The starting design is a 63-residue minibinder that lays two helices against the competence protein ComK from Sporosarcina. Every structure and binding outcome described here is a computational prediction, not a measurement.

Target sequence: MTKKGELPINNELTTRYIITEKTFVLAPENAGNKIFTRVIEREKTLIVPKKPLHIVSRSCAEYGSDYETTLKASKVLFGNNRQKSPILLANSYGLPYIFLPTLSPQSDQNVWIAYHAIDLFSTDGLGTSVYFDNGQKFKTEISAPTLYRQFALARMIEKDFLKKREMANRSFFFFPANERPNNFPSL

Starting design: RRRRRRDDADDEEIDRLFDALLSAAFSSAFRARRGRKNGFSLTDVVDIALRELRRRRLRRRRR

Backbone model:
């Protein structure tokens, strides 16, 4: 029931798009001989005159990081021969923005999907539909096992980030020894 | 036929185990949810598989 979402305010051409917590999908959109991005947000859809990877890279820079460096850090968790690695793009007030690719990031057909927004996957013919936490659906031609793997890799990145954040918070906020947990955490 | 490929072969086996664990966890979660709308979250399903994967990696390193 999002008929208004088809009236794109994005005809106001934003010269620059930065990924936020509202960003769900960066999908390639052919525009003649160029590739733009259809950006699907929680409540609206935009067209941005840049490729999906360009938006990811610019967003990394905006948040004070570098795409290649961030990608390399993520790949340490998985091994160097994974070409479809999800990426921790940034964090905002301790909330990580992790995006997973459906294909190689270098592919003109690659779609970036916000890990945090994914509620479930459902098979849809030979492909898979991604359902977001607000009931929105995004249909892909990617197999469910492939998306399960991409989601699990993104979860590994998230867990690593949360563990590091928790360790930092304990050091910062629990200098008095009597406030530290004496128990080893269950894993 | 390289010996460096032992690490690649180990990673491939671990990936197959992970895929199998994910498939089993999804099947179990869907069966538990048939009479209800609510079940395990997707991250809970994945966390179970990741925990088992980590356990198997540690065993293999000790051998």
């Amino acid at each position: 029931m999002t008929k208004k979402g088809e009236l794109p305010i994005n005809n106001e051409l934003t010269t620059r798009y930065i990924i936020t917590e509202k960003t769900f999908v960066l999908a390639p959109e052919n525009a003649g001989n160029k590739i733009f991005t259809r950006v699907i947000e929680r409540e609206k859809t935009l067209i941005v005159p840049k490729k999906p990877l360009h938006i990811v890279s610019r967003s990394c820079a905006e948040y004070g990081s570098d795409y290649e460096t961030t990608l390399k850090a993520s790949k340490v968790l998985f091994g160097n021969n994974r070409q479809k690695s999800p990426i921790l793009l940034a964090n905002s007030y301790g909330l990580p923005y992790i995006f997973l690719p459906t294909l190689s990031p270098q592919s003109d057909q690659n779609v970036w999907i916000a890990y945090h927004a994914i509620d479930l996957f459902s098979t849809d013919g030979l492909g898979t539909s991604v359902y977001f936490d607000n009931g929105q659906k995004f249909k892909t031609e990617i197999s469910a096992p492939t998306l399960y793997r991409q989601f699990a890799l993104a979860r590994m990145i998230e867990k690593d980030f949360l563990k590091k954040r928790e360790m930092a918070n304990r050091s910062f906020f629990f200098f008095p020894a009597n406030e530290r947990p004496n128990n080893f955490p269950s894993l | 036929r390289r010996r460096r490929r032992r690490d690649d072969a180990d990673d491939e086996e671990i990936d197959r185990l992970f895929d199998a664990l994910l498939s089993a966890a999804f099947s179990s979660a869907f069966r538990a949810r048939r009479g209800r709308k609510n079940g395990f979250s997707l991250t809970d399903v994945v966390d179970i598989a990741l925990r088992e994967l980590r356990r198997r990696r540690l065993r293999r390193r000790r051998r």

On the binder's first helix, D15 forms salt bridges with target R82 and R149, and D19 also pairs with R149. Binder F18 rests on target A152, while binder L22 and the loop residue F26 lie against target Y148. From the second helix, L42, T43, V46 and L50 cover target F121, F151, A152, R155 and M156, and binder D47 pairs with target R155 and K159.

## Positions 11 and 14

Predicted binding improves after D to Q at position 11 and I to F at position 14. Where D11 had no stable partner, the neutral amide of Q11 hydrogen-bonds to the backbone of target F78, and the residue touches target G79. Position 14 stays free of steady contacts, but the binder shifts, bringing its F18 against target L153 and M156. Either substitution could be responsible, and both enter the working design.

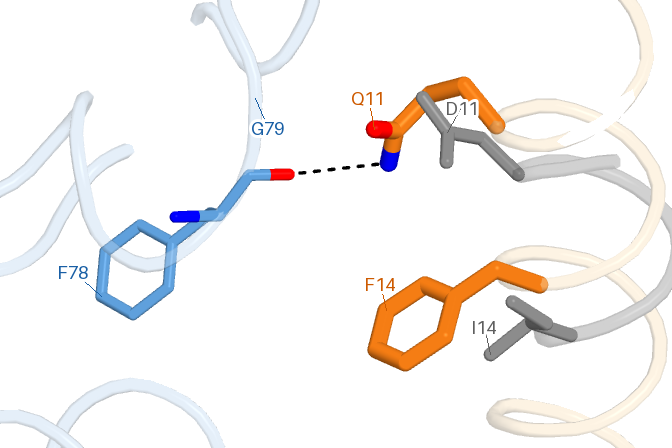
D to Q at position 11 and I to F at position 14 with target F78 and G79, showing old side chains in gray, new ones in orange and target residues in blue. In every panel, a dashed line is a polar contact in that particular model; the text goes by what most predictions agree on, which may be fewer bonds.

## Positions 3 and 42

Carrying R to L at position 3 and L to K at position 42, the binder is expected to attach far less firmly. R3 has no lasting contact, whereas L42 sits among target D119, L120, F121 and F151. The variant cannot be placed reliably, but burying a charge in this largely nonpolar patch is a plausible cost. Neither substitution is kept.

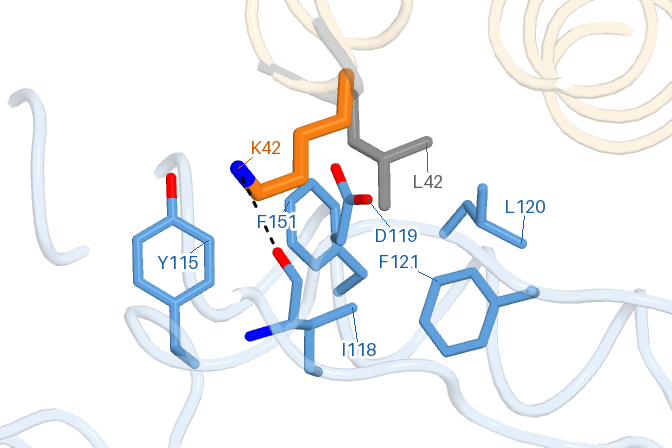
L to K at position 42, with target D119, L120, F121 and F151.

## Positions 30 and 43

Introduced together, F to V at position 30 and T to F at position 43 compromise the modelled affinity. In the working design, F30 touches target Y148 and T43 fits against target F151 and R155. Valine may be too short and phenylalanine too bulky, though no dependable pose confirms this. The working design stands.

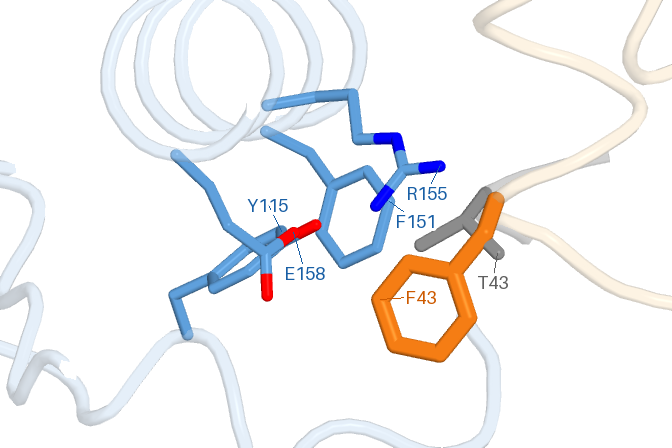
T to F at position 43, with target Y115, F151, R155 and E158.

## Positions 18 and 22

F to W at position 18 with L to M at position 22 is predicted to make the binder inferior to the working design. Both original residues meet target A152, and F18 also reaches target L153 and M156. The variant's placement is uncertain; a larger ring or a more flexible chain may suit this surface less well. The pair is dropped.

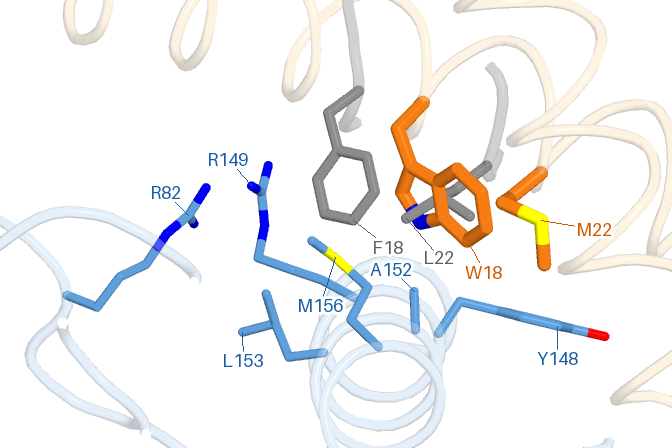
F to W at position 18 and L to M at position 22, with target Y148, A152, L153 and M156.

## Positions 22 and 23

With L to Y at position 22 and S to D at position 23, computed binding strength shrinks. Position 22 trades target A152 for Y148, while position 23 remains unengaged. Binder R36 gains a salt bridge to target D119, but binder F18 leaves target L153 and M156, a loss of nonpolar packing that may outweigh the gain. Neither change carries forward.

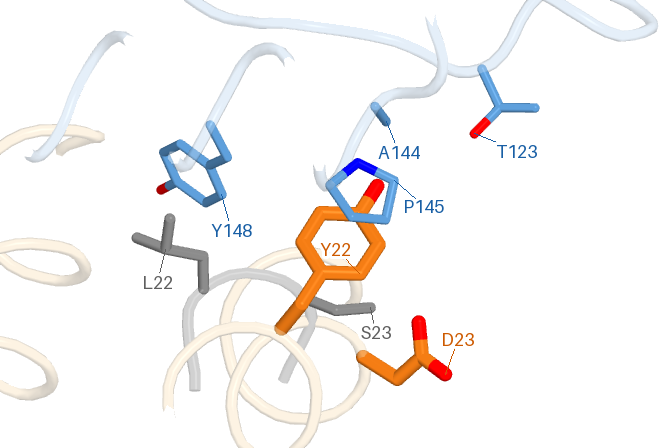
L to Y at position 22 and S to D at position 23, with target P145 and Y148 and the old binder laid onto the new pose.

## Positions 30 and 47

Predicted binding deteriorates sharply after F to M at position 30 and D to Y at position 47. These remove the ring that meets target Y148 and the carboxylate that pairs with target R155 and K159. No trustworthy pose emerges, but lost charge pairing is a likely contributor. The binder keeps F30 and D47.

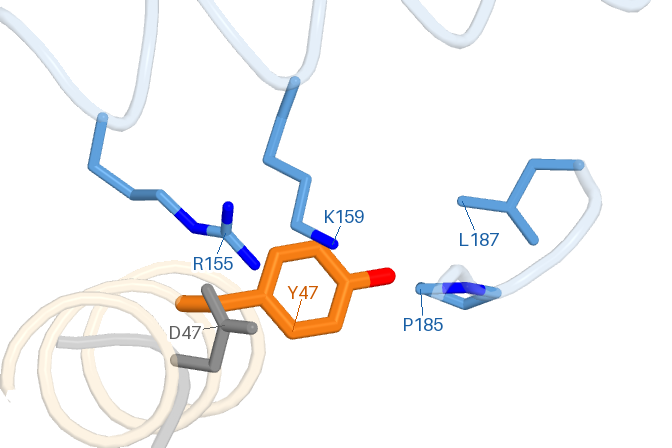
D to Y at position 47, with target R155, K159, P185 and L187.

## Positions 18 and 26

With F to H at position 18 and F to Y at position 26, the binder is expected to hold less firmly. Both rings become more polar, the first where it faced target A152, L153 and M156, the second beside target Y148. This may weaken hydrophobic packing, although the new arrangement is unresolved. Both phenylalanines stay.

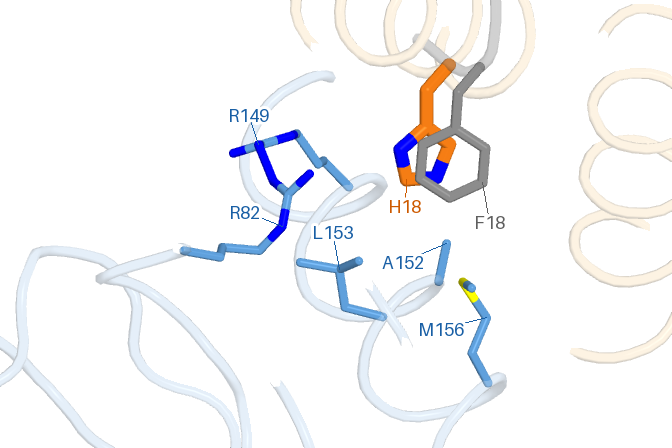
F to H at position 18, with target A152, L153 and M156.

## Tryptophan 18 and arginine 26

Introducing F to W at position 18 and F to R at position 26 lowers the predicted affinity. W18 settles on target Y148 instead of A152, L153 and M156, and position 26 loses its hold on Y148. The shifted binder also gives up its Q11 hydrogen bond and D19 salt bridge, perhaps to accommodate the larger ring. The variant is set aside.

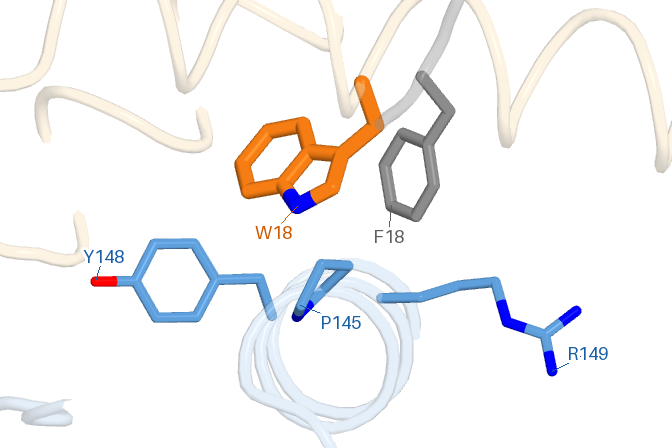
F to W at position 18, with target P145, Y148 and R149 and the old binder laid onto the new pose.

## Positions 15 and 19

D to M at position 15 and D to R at position 19 make the binder far superior to the working design in predicted binding. The salt bridges to target R82 and R149 disappear; M15 instead lies along R149, and R19 has no steady partner. The binder moves, setting its F14 on target A152 and its F18 and L22 on target Y148, while Q11 loses its hydrogen bond and F18 leaves target L153 and M156. The new packing seems to be worth more than the old charge pairs. Both substitutions join the working design.

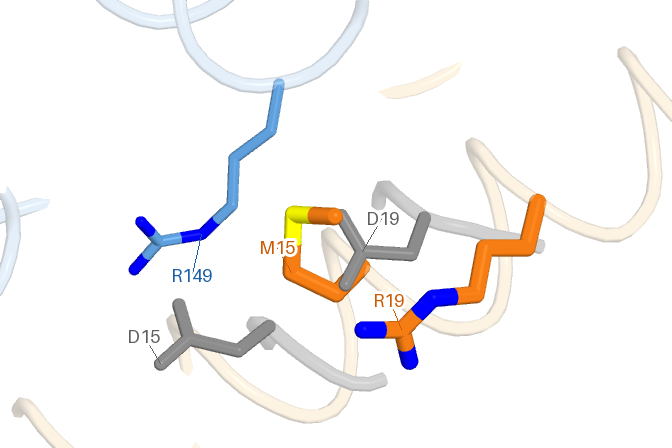
D to M at position 15 and D to R at position 19, with target R149 and the old binder laid onto the new pose.

## Positions 7, 17 and 23

For the variant with D to K at position 7, L to I at position 17 and S to D at position 23, modelled binding strength falls steeply. K7 rests on target G79, which D7 only grazed, and the other two positions stay unengaged. As the pose shifts, binder S28 loses its backbone hydrogen bonding to target T123, and binder A29 leaves target S122. Loosening from this target strand may explain the drop, and nothing is kept.

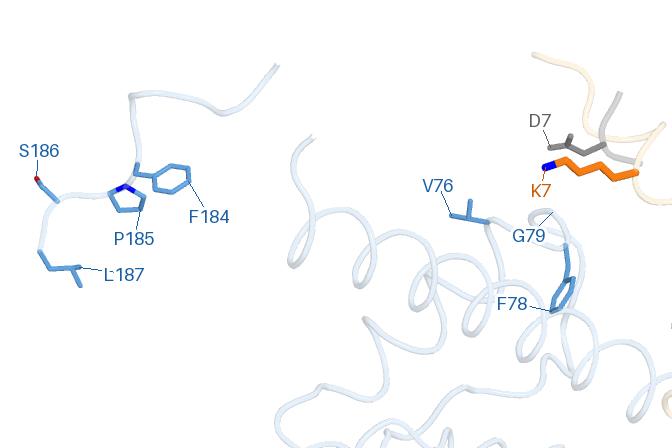
D to K at position 7, with target V76, F78 and G79.

## Positions 26 and 45

Computed binding worsens greatly after F to R at position 26 and V to F at position 45. Neither position holds the target steadily before or after. Binder R33 loses its contact with target H116, but that hardly explains so large a decline. The working design is unchanged.

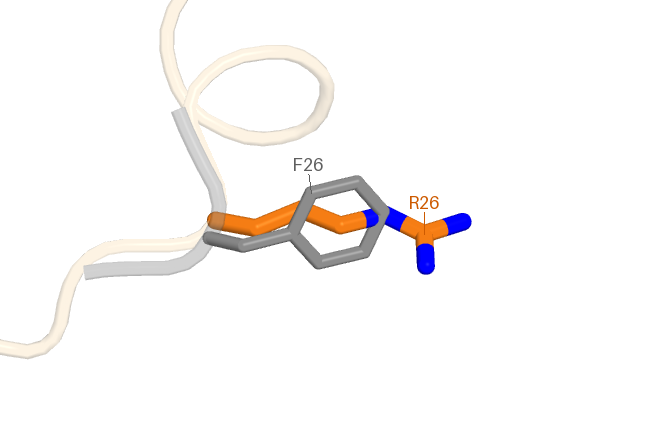
F to R at position 26, with no target residue near enough to draw.

## Positions 23 and 60

Carrying S to D at position 23 and R to L at position 60, the binder is predicted to attach much less firmly. Neither original residue has a stable target partner and the variant's pose is unreliable, so contacts offer no explanation. The pair is discarded.

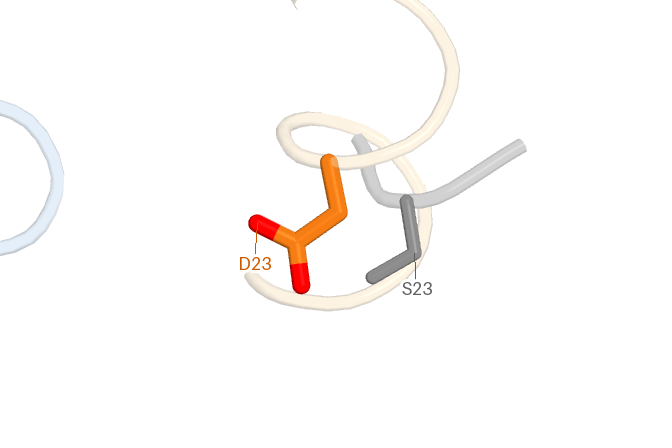
S to D at position 23, with no target residue in drawing range.

## Leucine 18 and arginine 26

Together, F to L at position 18 and F to R at position 26 severely compromise the expected affinity. The binder sits differently, with L18 still on target Y148 but off A152, and position 26 still free. Leucine may be too small to span both target residues, though its effect is not isolated. Neither substitution is adopted.

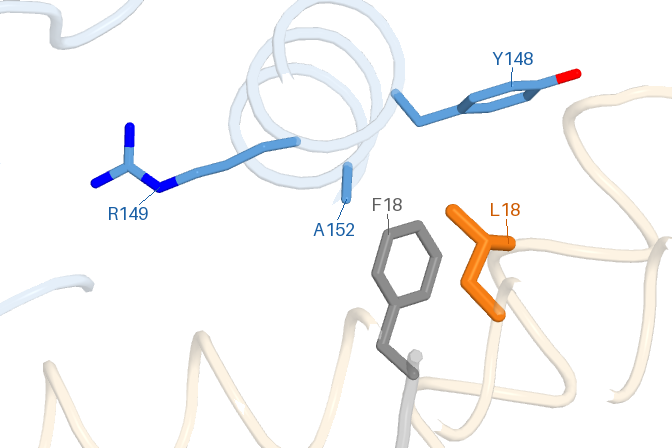
F to L at position 18, with target Y148, R149 and A152.

## Positions 9, 23 and 45

A to R at position 9, S to D at position 23 and V to F at position 45 are predicted to make the binder superior to the working design. None of these positions engages the target before or after, but binder M15 now reaches target L153, so the effect may be indirect. D23 and F45 also appeared in losing variants, a warning against judging one substitution from a group. All three are kept.

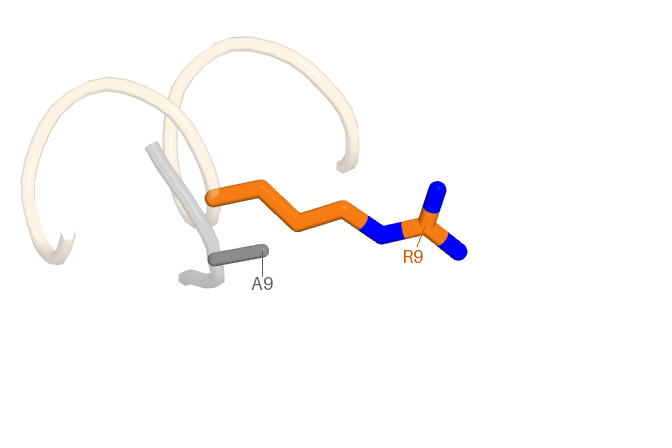
A to R at position 9, with no target residue close enough to show.

## Positions 29 and 54

With A to E at position 29 and R to A at position 54, predicted binding strength shrinks drastically. A29 lies against target S122, while R54 only brushes target L187. The variant has no reliable placement, but a long, charged side chain could disturb the fit along the target strand. Both changes are rejected.

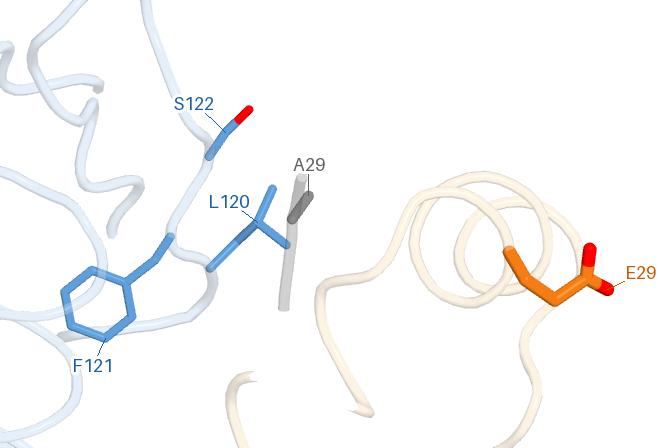
A to E at position 29, with target L120, F121 and S122 and the variant laid onto the earlier design's pose.

## The resulting design

The best design, predicted to bind far better than the start, carries the new residues R9, Q11, F14, M15, R19, D23 and F45.

Final sequence: RRRRRRDDRDQEEFMRLFRALLDAAFSSAFRARRGRKNGFSLTDFVDIALRELRRRRLRRRRR

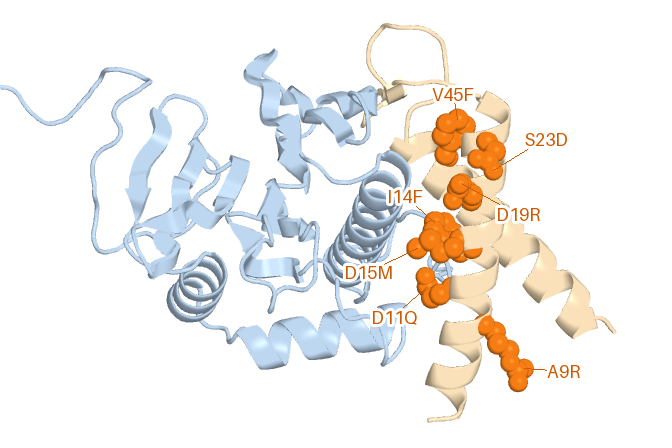
The final complex, with the target pale blue, the binder pale orange and side chains that differ from the start as orange spheres.

The predictions favor nonpolar side chains at binder positions 14, 15, 18 and 22, covering target Y148, R149, A152, L153 and M156. Phenylalanine appears best suited to position 18: every variant replacing it fares worse, though each has a second change. On the second helix they favor hydrophobic L42 against target F121, Y148 and F151, compact T43 and V46 beside target R155, and acidic D47 paired with target R155 and K159. Binder residues 28 to 33 add hydrogen bonds to the target backbone between Y115 and T123, with small A29 and A32, aromatic F30, and R31 paired with target D119.

The predictions argue against charge at binder positions 29 and 42, bulk at 43, arginine at 26 and loss of the acid at 47, all inferred from combined substitutions. A basic target residue does not always call for an acid opposite it: around target R149, the favored design relies on packing in place of salt bridges.